The starting design was a 116-residue nanobody (VHH) modelled against an HPr family phosphocarrier protein from Lentisphaerota. The structures and binding outcomes described here are computational estimates, and none has been measured. Residues are numbered sequentially along each chain, not by an antibody scheme.

Target sequence: MASKTVTIQNPHGIHVRPAMLIVKATQGYSGTITVCRPGETEINLNSALALMALALRLGDTVTVCVNGPDEKQKCNEISELIASKFDFPDT

Starting nanobody: EVQLQASGGGLVQAGGSLRLSCAASRSIPNFLFMGWYRQAPGKQRELVASIIFNGNTNYPDSVKGRFAISRDNAENTVYLQMNSLKPEDTAVYYCNTIDSNFADFWGQGTQVTVSS

Folding the sequences together gives this model.
């Protein structure tokens, strides 16, 4: 299992559009990818609705956990994606 | 409107290769996601390759090492190189892109048939 904690950088947080893109980016991975707020129950990153329910806002922290093939690299990739600026991809 | 035109499908013998192309009708300079999906009869559509805005690629285990997605930096085209094809790769292949405004575009499919 690999894990990494990141801070949300998107100005409007993880609303429906970024959430759907993030879930779409996990498609086809044979392992398990979960996220949680510190001290909270993990959710599986295969559900945009579950991800939205975390109500992640700019500055919030979230922990990404990956268990599966190439889990360290996958964990880094998904963590980087979650901490991206989606509303302003060019700035 | 962006329109996606998928091409390059056909009939190929097992072990062969094909290269699919997906051309956009106009430039998508700030894409968020570009991907290839396939759907065999009676099955759900599944991702086979994707590339996101930061350059990271993703492949399911069933095609990893055999398929490669790429983008021409100067073109509105994304490619899927398919090597070591197997009969189970037979499907209609669709391309998909999401632009920086989160507009979601799909191409019409191109048939890939792999004979044993």

The nanobody lay across two helical stretches of the target and their adjoining loops. Its Leu32, Phe33 and Phe102 gathered around target Leu21, while Ile52 and Phe53 of CDR2 covered target Leu81. Target Lys24 lay against binder Phe33 and Ile98 and formed hydrogen bonds with binder Tyr37 and Asn96. The framework also reached the target's Gln27, Gly28 and Ser30, and binder Lys64 made a salt bridge with target Asp70.

## Mutant 1: F102V

The CDR3 edit F102V was predicted to weaken binding greatly. Phe102 had rested against target Arg17, Pro18, Leu21 and Phe86, whereas the mutant could not be placed reliably. A short, branched valine probably could not span the surface that the ring had covered.

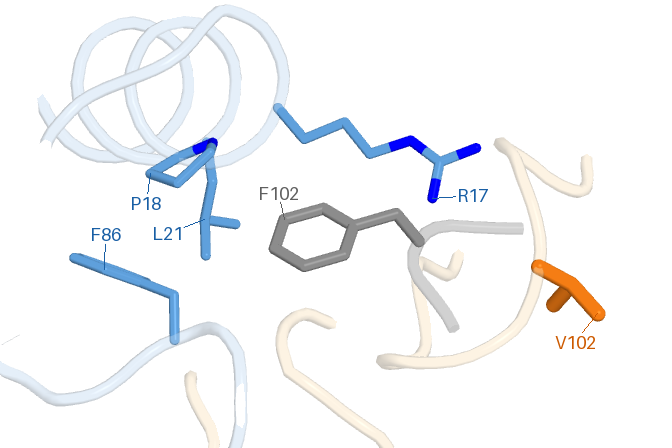
F102V laid onto the earlier pose, with the old side chain in gray, the new one in orange, and target Arg17, Pro18, Leu21 and Phe86 in blue. Here and below, any dashes link polar atoms that lie close in one sampled model; the description keeps to bonds found in a majority of the models.

## Mutant 2: N56R

N56R, in CDR2, underperformed badly in silico. Asn56 had touched target Glu77, and no dependable binding arrangement emerged with arginine. A positive charge looks attractive beside a glutamate, but the longer side chain may have lacked room.

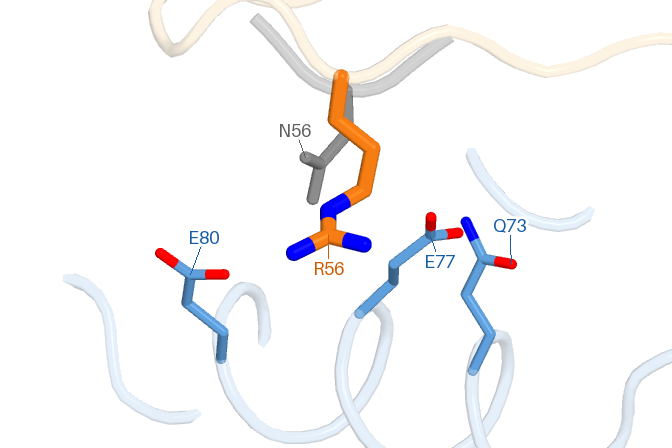
N56R overlaid on the earlier pose near target Gln73, Glu77 and Glu80.

## Mutant 3: N54R

With N54R, also in CDR2, predicted binding was essentially unchanged. Asn54 had only grazed target Glu80; arginine formed a salt bridge with it and also reached target Leu81. The cost of desolvating and ordering the charged side chain may have offset those gains. The starting design remained the best design so far.

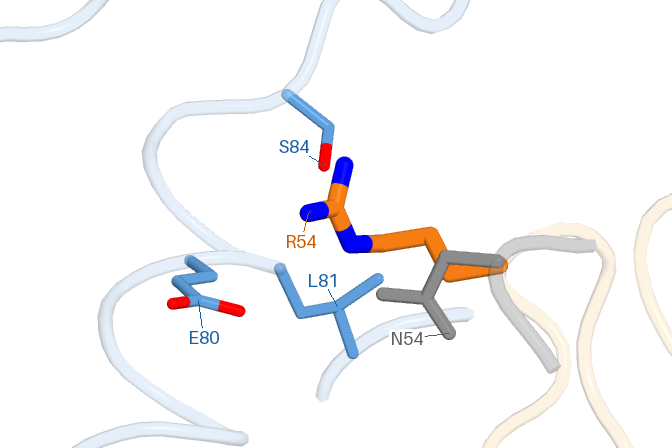
N54R beside target Glu80, Leu81 and Ser84.

## Mutant 4: I52K

I52K was computed to be highly unfavorable. In CDR2, Ile52 had made a nonpolar contact with target Leu81, and the lysine mutant had no well-defined position on the target. Placing a charge against that hydrophobic surface was the likely problem.

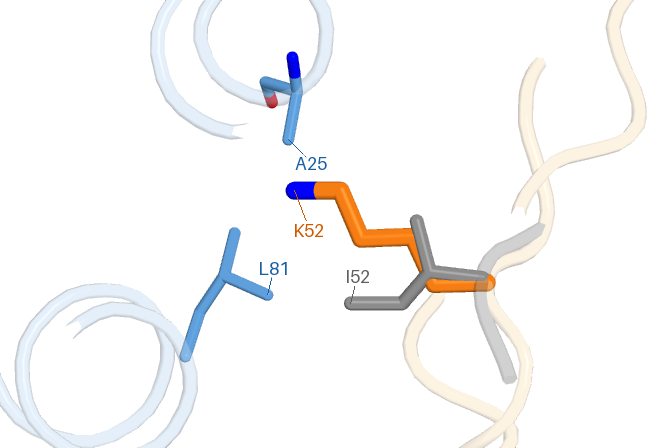
I52K superimposed on the earlier pose, with target Ala25 and Leu81.

## Mutant 5: F102Y

F102Y was predicted to strengthen binding and became the best design so far. The CDR3 ring stayed against target Arg17 and Leu21, gave up Pro18, and exchanged its packing with Phe86 for a hydrogen bond to that residue's backbone. Binder Phe53 gained contacts with target Leu21 and Phe88, while binder Phe33 lost Leu21. The benefit could have come from the new bond, the repacking, or both.

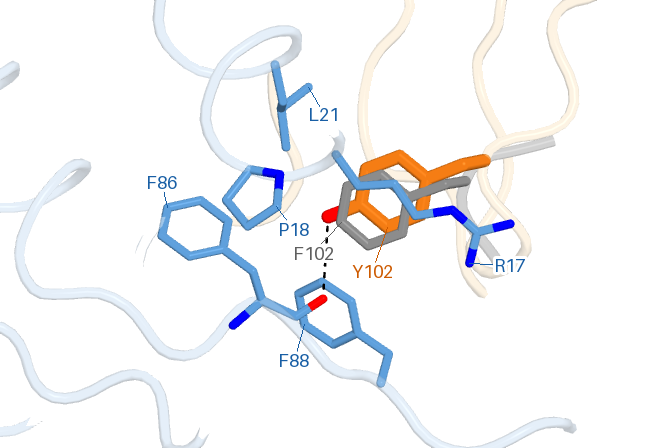
F102Y among target Arg17, Pro18, Leu21, Phe86 and Phe88.

## Mutant 6: N58W

The CDR2 edit N58W fell far below the F102Y design in silico. Asn58 had hydrogen-bonded to target Lys74 and to the backbone of Ala25 and Gln27. The mutant's placement was uncertain, suggesting that a bulky indole could not replace a compact amide in this polar site.

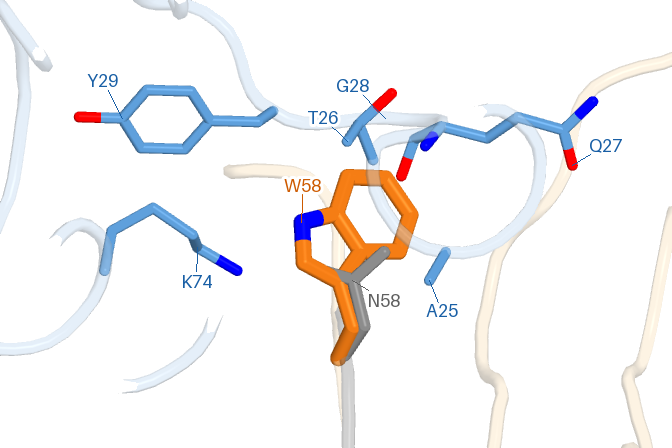
N58W laid onto the earlier pose beside target residues Ala25 through Tyr29 and Lys74.

## Mutant 7: I52L

I52L was computed to be about neutral and was not kept. Leucine preserved the contact with target Leu81 and added one with Ala25. Taken with the lysine result, this suggested that the CDR2 site needed nonpolar character but tolerated different branching.

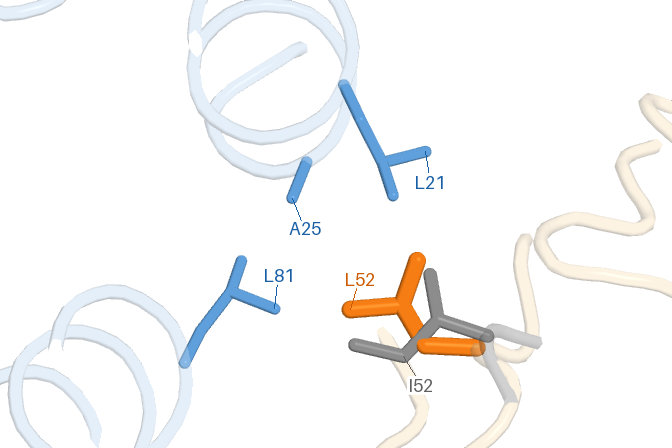
I52L with target Leu21, Ala25 and Leu81.

## Mutant 8: L32F

In CDR1, L32F was predicted to weaken binding. Phenylalanine touched target Leu21 and Phe88, just as Leu32 did in the best design so far, but binder Phe53 lost its contact with Phe88. The ring may have disturbed its neighbor without reaching anything new.

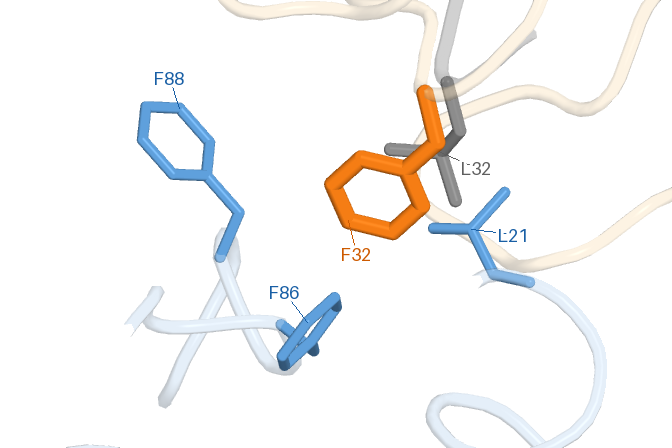
L32F next to target Leu21, Phe86 and Phe88.

## Mutant 9: P29A

P29A outperformed the best design so far in silico and was carried forward alongside F102Y. Neither proline nor alanine at this CDR1 position made a lasting contact with the target, so contacts did not explain the gain. Removing proline's backbone constraint may have let the loop settle differently.

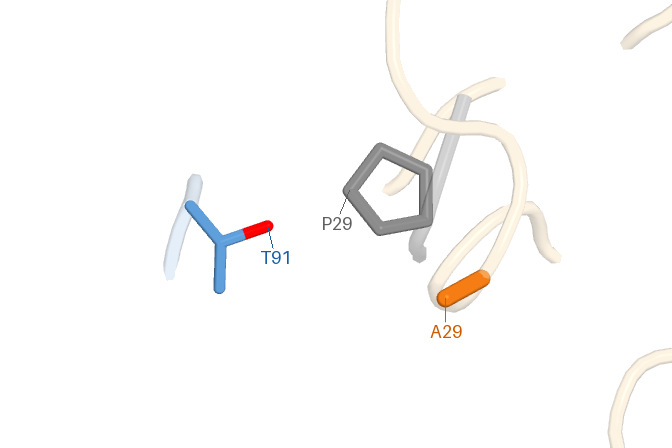
P29A shown with target Thr91.

## Mutant 10: L32W

L32W was computed to be favorable, making P29A/L32W/F102Y the best design so far. Tryptophan kept the CDR1 contact with target Leu21 and lay against Phe86 in place of Phe88, although binder Asn30 lost a hydrogen bond to target Thr91. Since phenylalanine had not helped, the indole's particular size and shape probably mattered more than aromaticity alone.

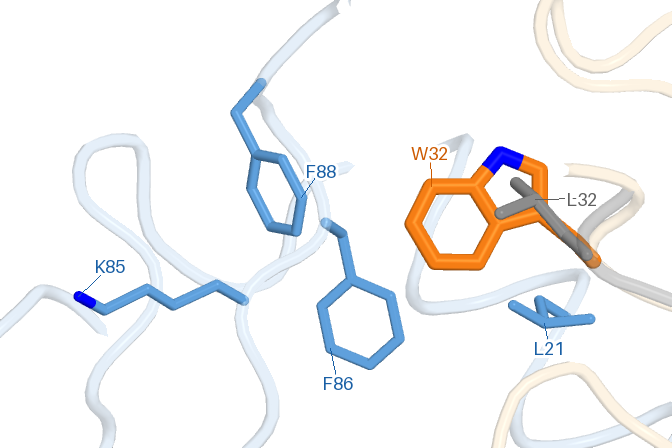
L32W among target Leu21, Lys85, Phe86 and Phe88.

## Mutant 11: Y102M

Y102M was predicted to weaken binding sharply. Methionine touched target Arg17, Pro18, Leu21 and Phe86 but lacked tyrosine's backbone hydrogen bond. Binder Trp32 gained target Leu81, Ser84 and Lys85, while binder Ile52 lost Leu81 and binder Phe53 lost Ser84 and Phe86. A flexible chain in CDR3 apparently could not hold the surrounding cluster as a ring did.

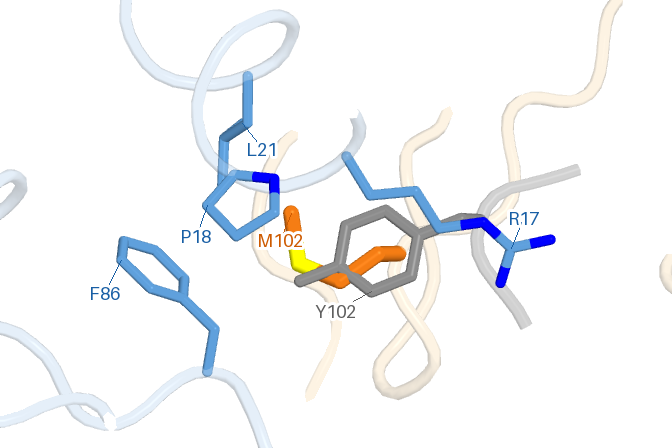
Y102M against target Arg17, Pro18, Leu21 and Phe86.

## Mutant 12: F53W

The CDR2 edit F53W underperformed by a wide margin in silico. Phe53 had linked target Leu21, Leu81, Ser84 and Phe86. Tryptophan kept all but Leu21, and neighboring binder Ile52 came away from target Leu81. The larger ring seemed to fit poorly between the two target helices.

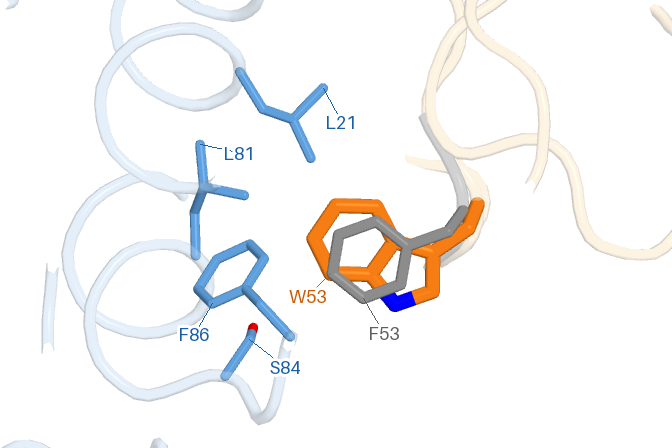
F53W with target Leu21, Leu81, Ser84 and Phe86.

## Mutant 13: N96Q

N96Q, at the base of CDR3, was computed to be unfavorable. Glutamine still hydrogen-bonded to target Lys24, but binder Tyr102 lost its contact with target Leu21. Accommodating the extra methylene may have shifted the loop, so that the same bond came at the expense of packing.

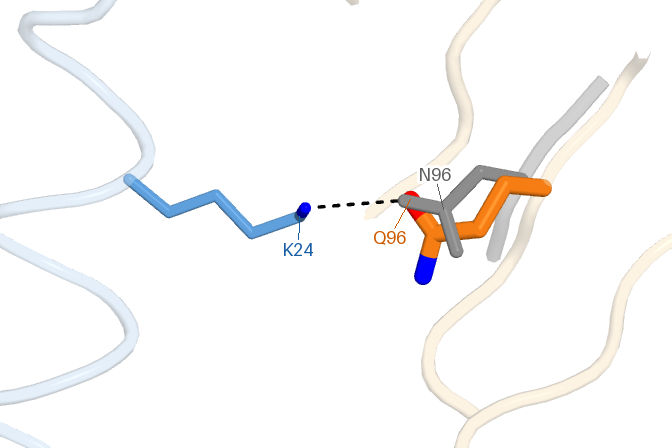
N96Q beside target Lys24.

## Mutant 14: N58Y

Binding was predicted to be much weaker with N58Y. In the best design so far, Asn58 hydrogen-bonded to target Lys74 and the Gln27 backbone. Tyrosine bonded instead to the backbone of target Gly28 and Tyr29 and leaned against both residues and Lys74, while binder Asn56 lost target Glu77. As with tryptophan, the ring was probably too large for the original polar arrangement.

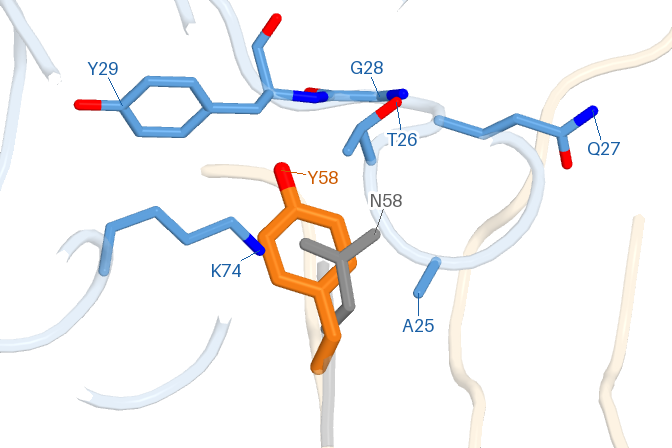
N58Y alongside target residues Ala25 through Tyr29 and Lys74.

## Mutant 15: F53I

F53I was computed to be strongly unfavorable. Isoleucine lost the phenyl ring's contacts with target Leu21, Leu81, Ser84 and Phe86, and only brushed Pro89 and Asp90. With both a larger and a smaller hydrophobic residue faring poorly, this CDR2 site appeared to select for shape.

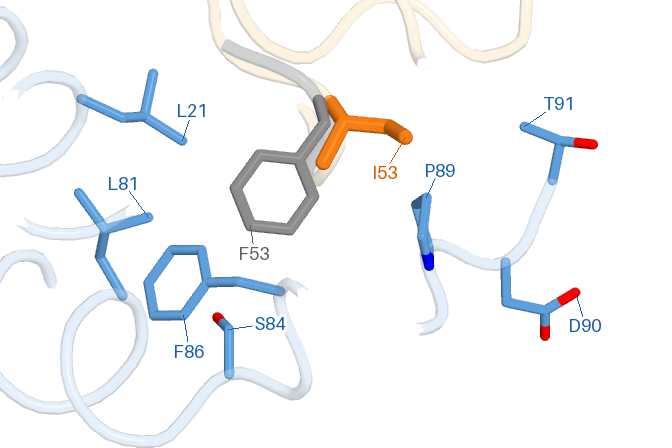
F53I with target Leu21, Leu81, Ser84, Phe86, Pro89, Asp90 and Thr91.

## Mutant 16: Y102R

In silico, Y102R heavily underperformed the best design so far. Tyr102 had lain against target Arg17 and Leu21 and bonded to the Phe86 backbone, but modelling did not settle on a complex for the mutant. Arginine would bring a positive charge near Arg17 and, like valine and methionine, offer no aromatic ring.

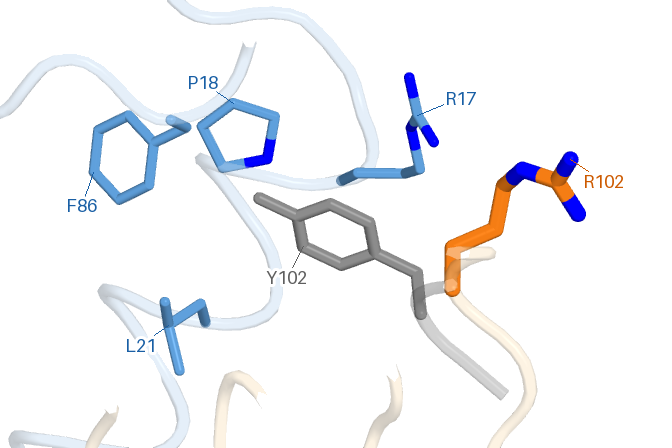
Y102R overlaid on the earlier pose at target Arg17, Pro18, Leu21 and Phe86.

## Mutant 17: Y102F

The reversion Y102F left predicted binding about the same, and tyrosine was retained. Phenylalanine kept target Arg17 and Leu21 and replaced the backbone hydrogen bond with packing against Phe86. Tyrosine's earlier advantage was thus not evident once P29A/L32W was present, which suggested that the ring mattered more than the hydroxyl.

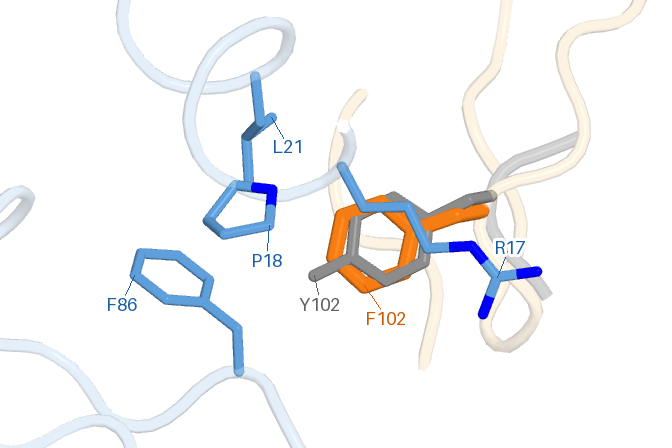
Y102F beside target Arg17, Pro18, Leu21 and Phe86.

## Mutant 18: W32Y

W32Y was predicted to weaken binding. Tyrosine preserved the CDR1 contacts with target Leu21 and Phe86, added Phe88, and hydrogen-bonded to the backbone of both phenylalanines. The added contacts did not explain the decline, though the indole's broader nonpolar face may have been worth more than those bonds.

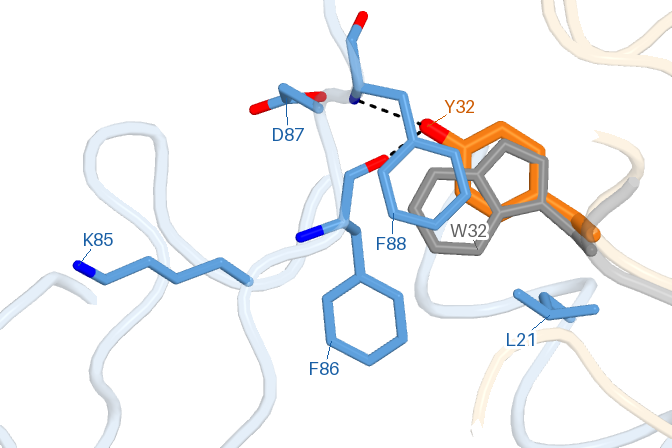
W32Y among target Leu21, Lys85, Phe86, Asp87 and Phe88.

## Mutant 19: F33L

F33L, in CDR1, was computed to be unfavorable. Phe33 had rested against target Lys24; leucine touched Leu21 and Ala25 as well, and binder Asp104 gained a salt bridge with Lys24. One possible explanation was the loss of a ring that could cover the lysine's aliphatic stem or make a cation–π interaction.

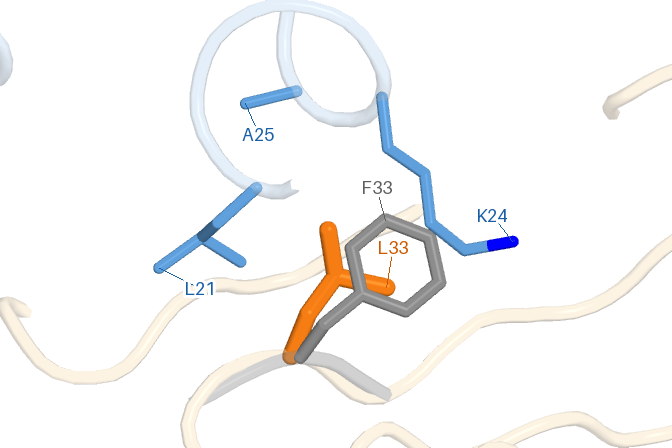
F33L with target Leu21, Lys24 and Ala25.

## The resulting design

The best design overall was P29A/L32W/F102Y. It far outperformed the starting nanobody in silico, and its interface was predicted with confidence.

Final nanobody: EVQLQASGGGLVQAGGSLRLSCAASRSIANFWFMGWYRQAPGKQRELVASIIFNGNTNYPDSVKGRFAISRDNAENTVYLQMNSLKPEDTAVYYCNTIDSNYADFWGQGTQVTVSS

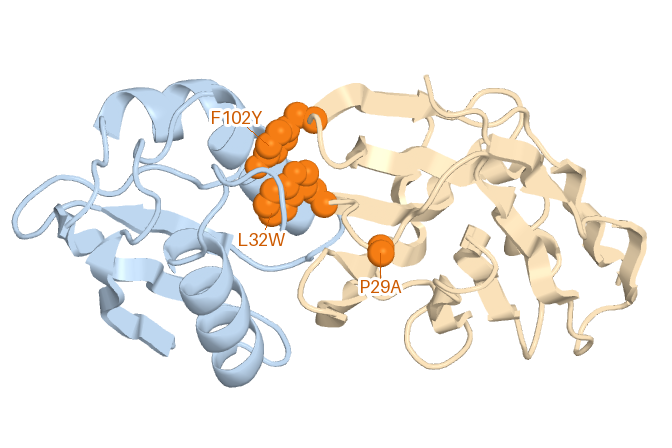
The whole final complex, with the target in pale blue, the binder in pale orange, and the side chains that differ from the start as orange spheres.

## What the predictions favor

The predictions favor an aromatic cluster over the target's Leu21, Leu81 and Phe86. On the binder, that means tryptophan at 32, phenylalanine at 53, and tyrosine or phenylalanine at 102, supported by isoleucine or leucine at 52. Alanine is preferred to proline at binder position 29, apparently through an indirect effect.

The polar part of the site favors compact amides: binder Asn58 for target Lys74 and the Gln27 backbone, and binder Asn96 for target Lys24, with the ring of binder Phe33 alongside. The framework contacts from Tyr37, Leu47, Pro60, Asp61 and Lys64 persisted, but their importance was not tested.

The predictions argue against a nonaromatic residue at binder position 102, a larger or smaller replacement at 53, a bulky ring at 58, a longer amide at 96, lysine at 52 and arginine at 56. Added salt bridges and hydrogen bonds were poor guides to computed improvement, so an edit is best judged by how well it fits and whether its neighbors keep their packing.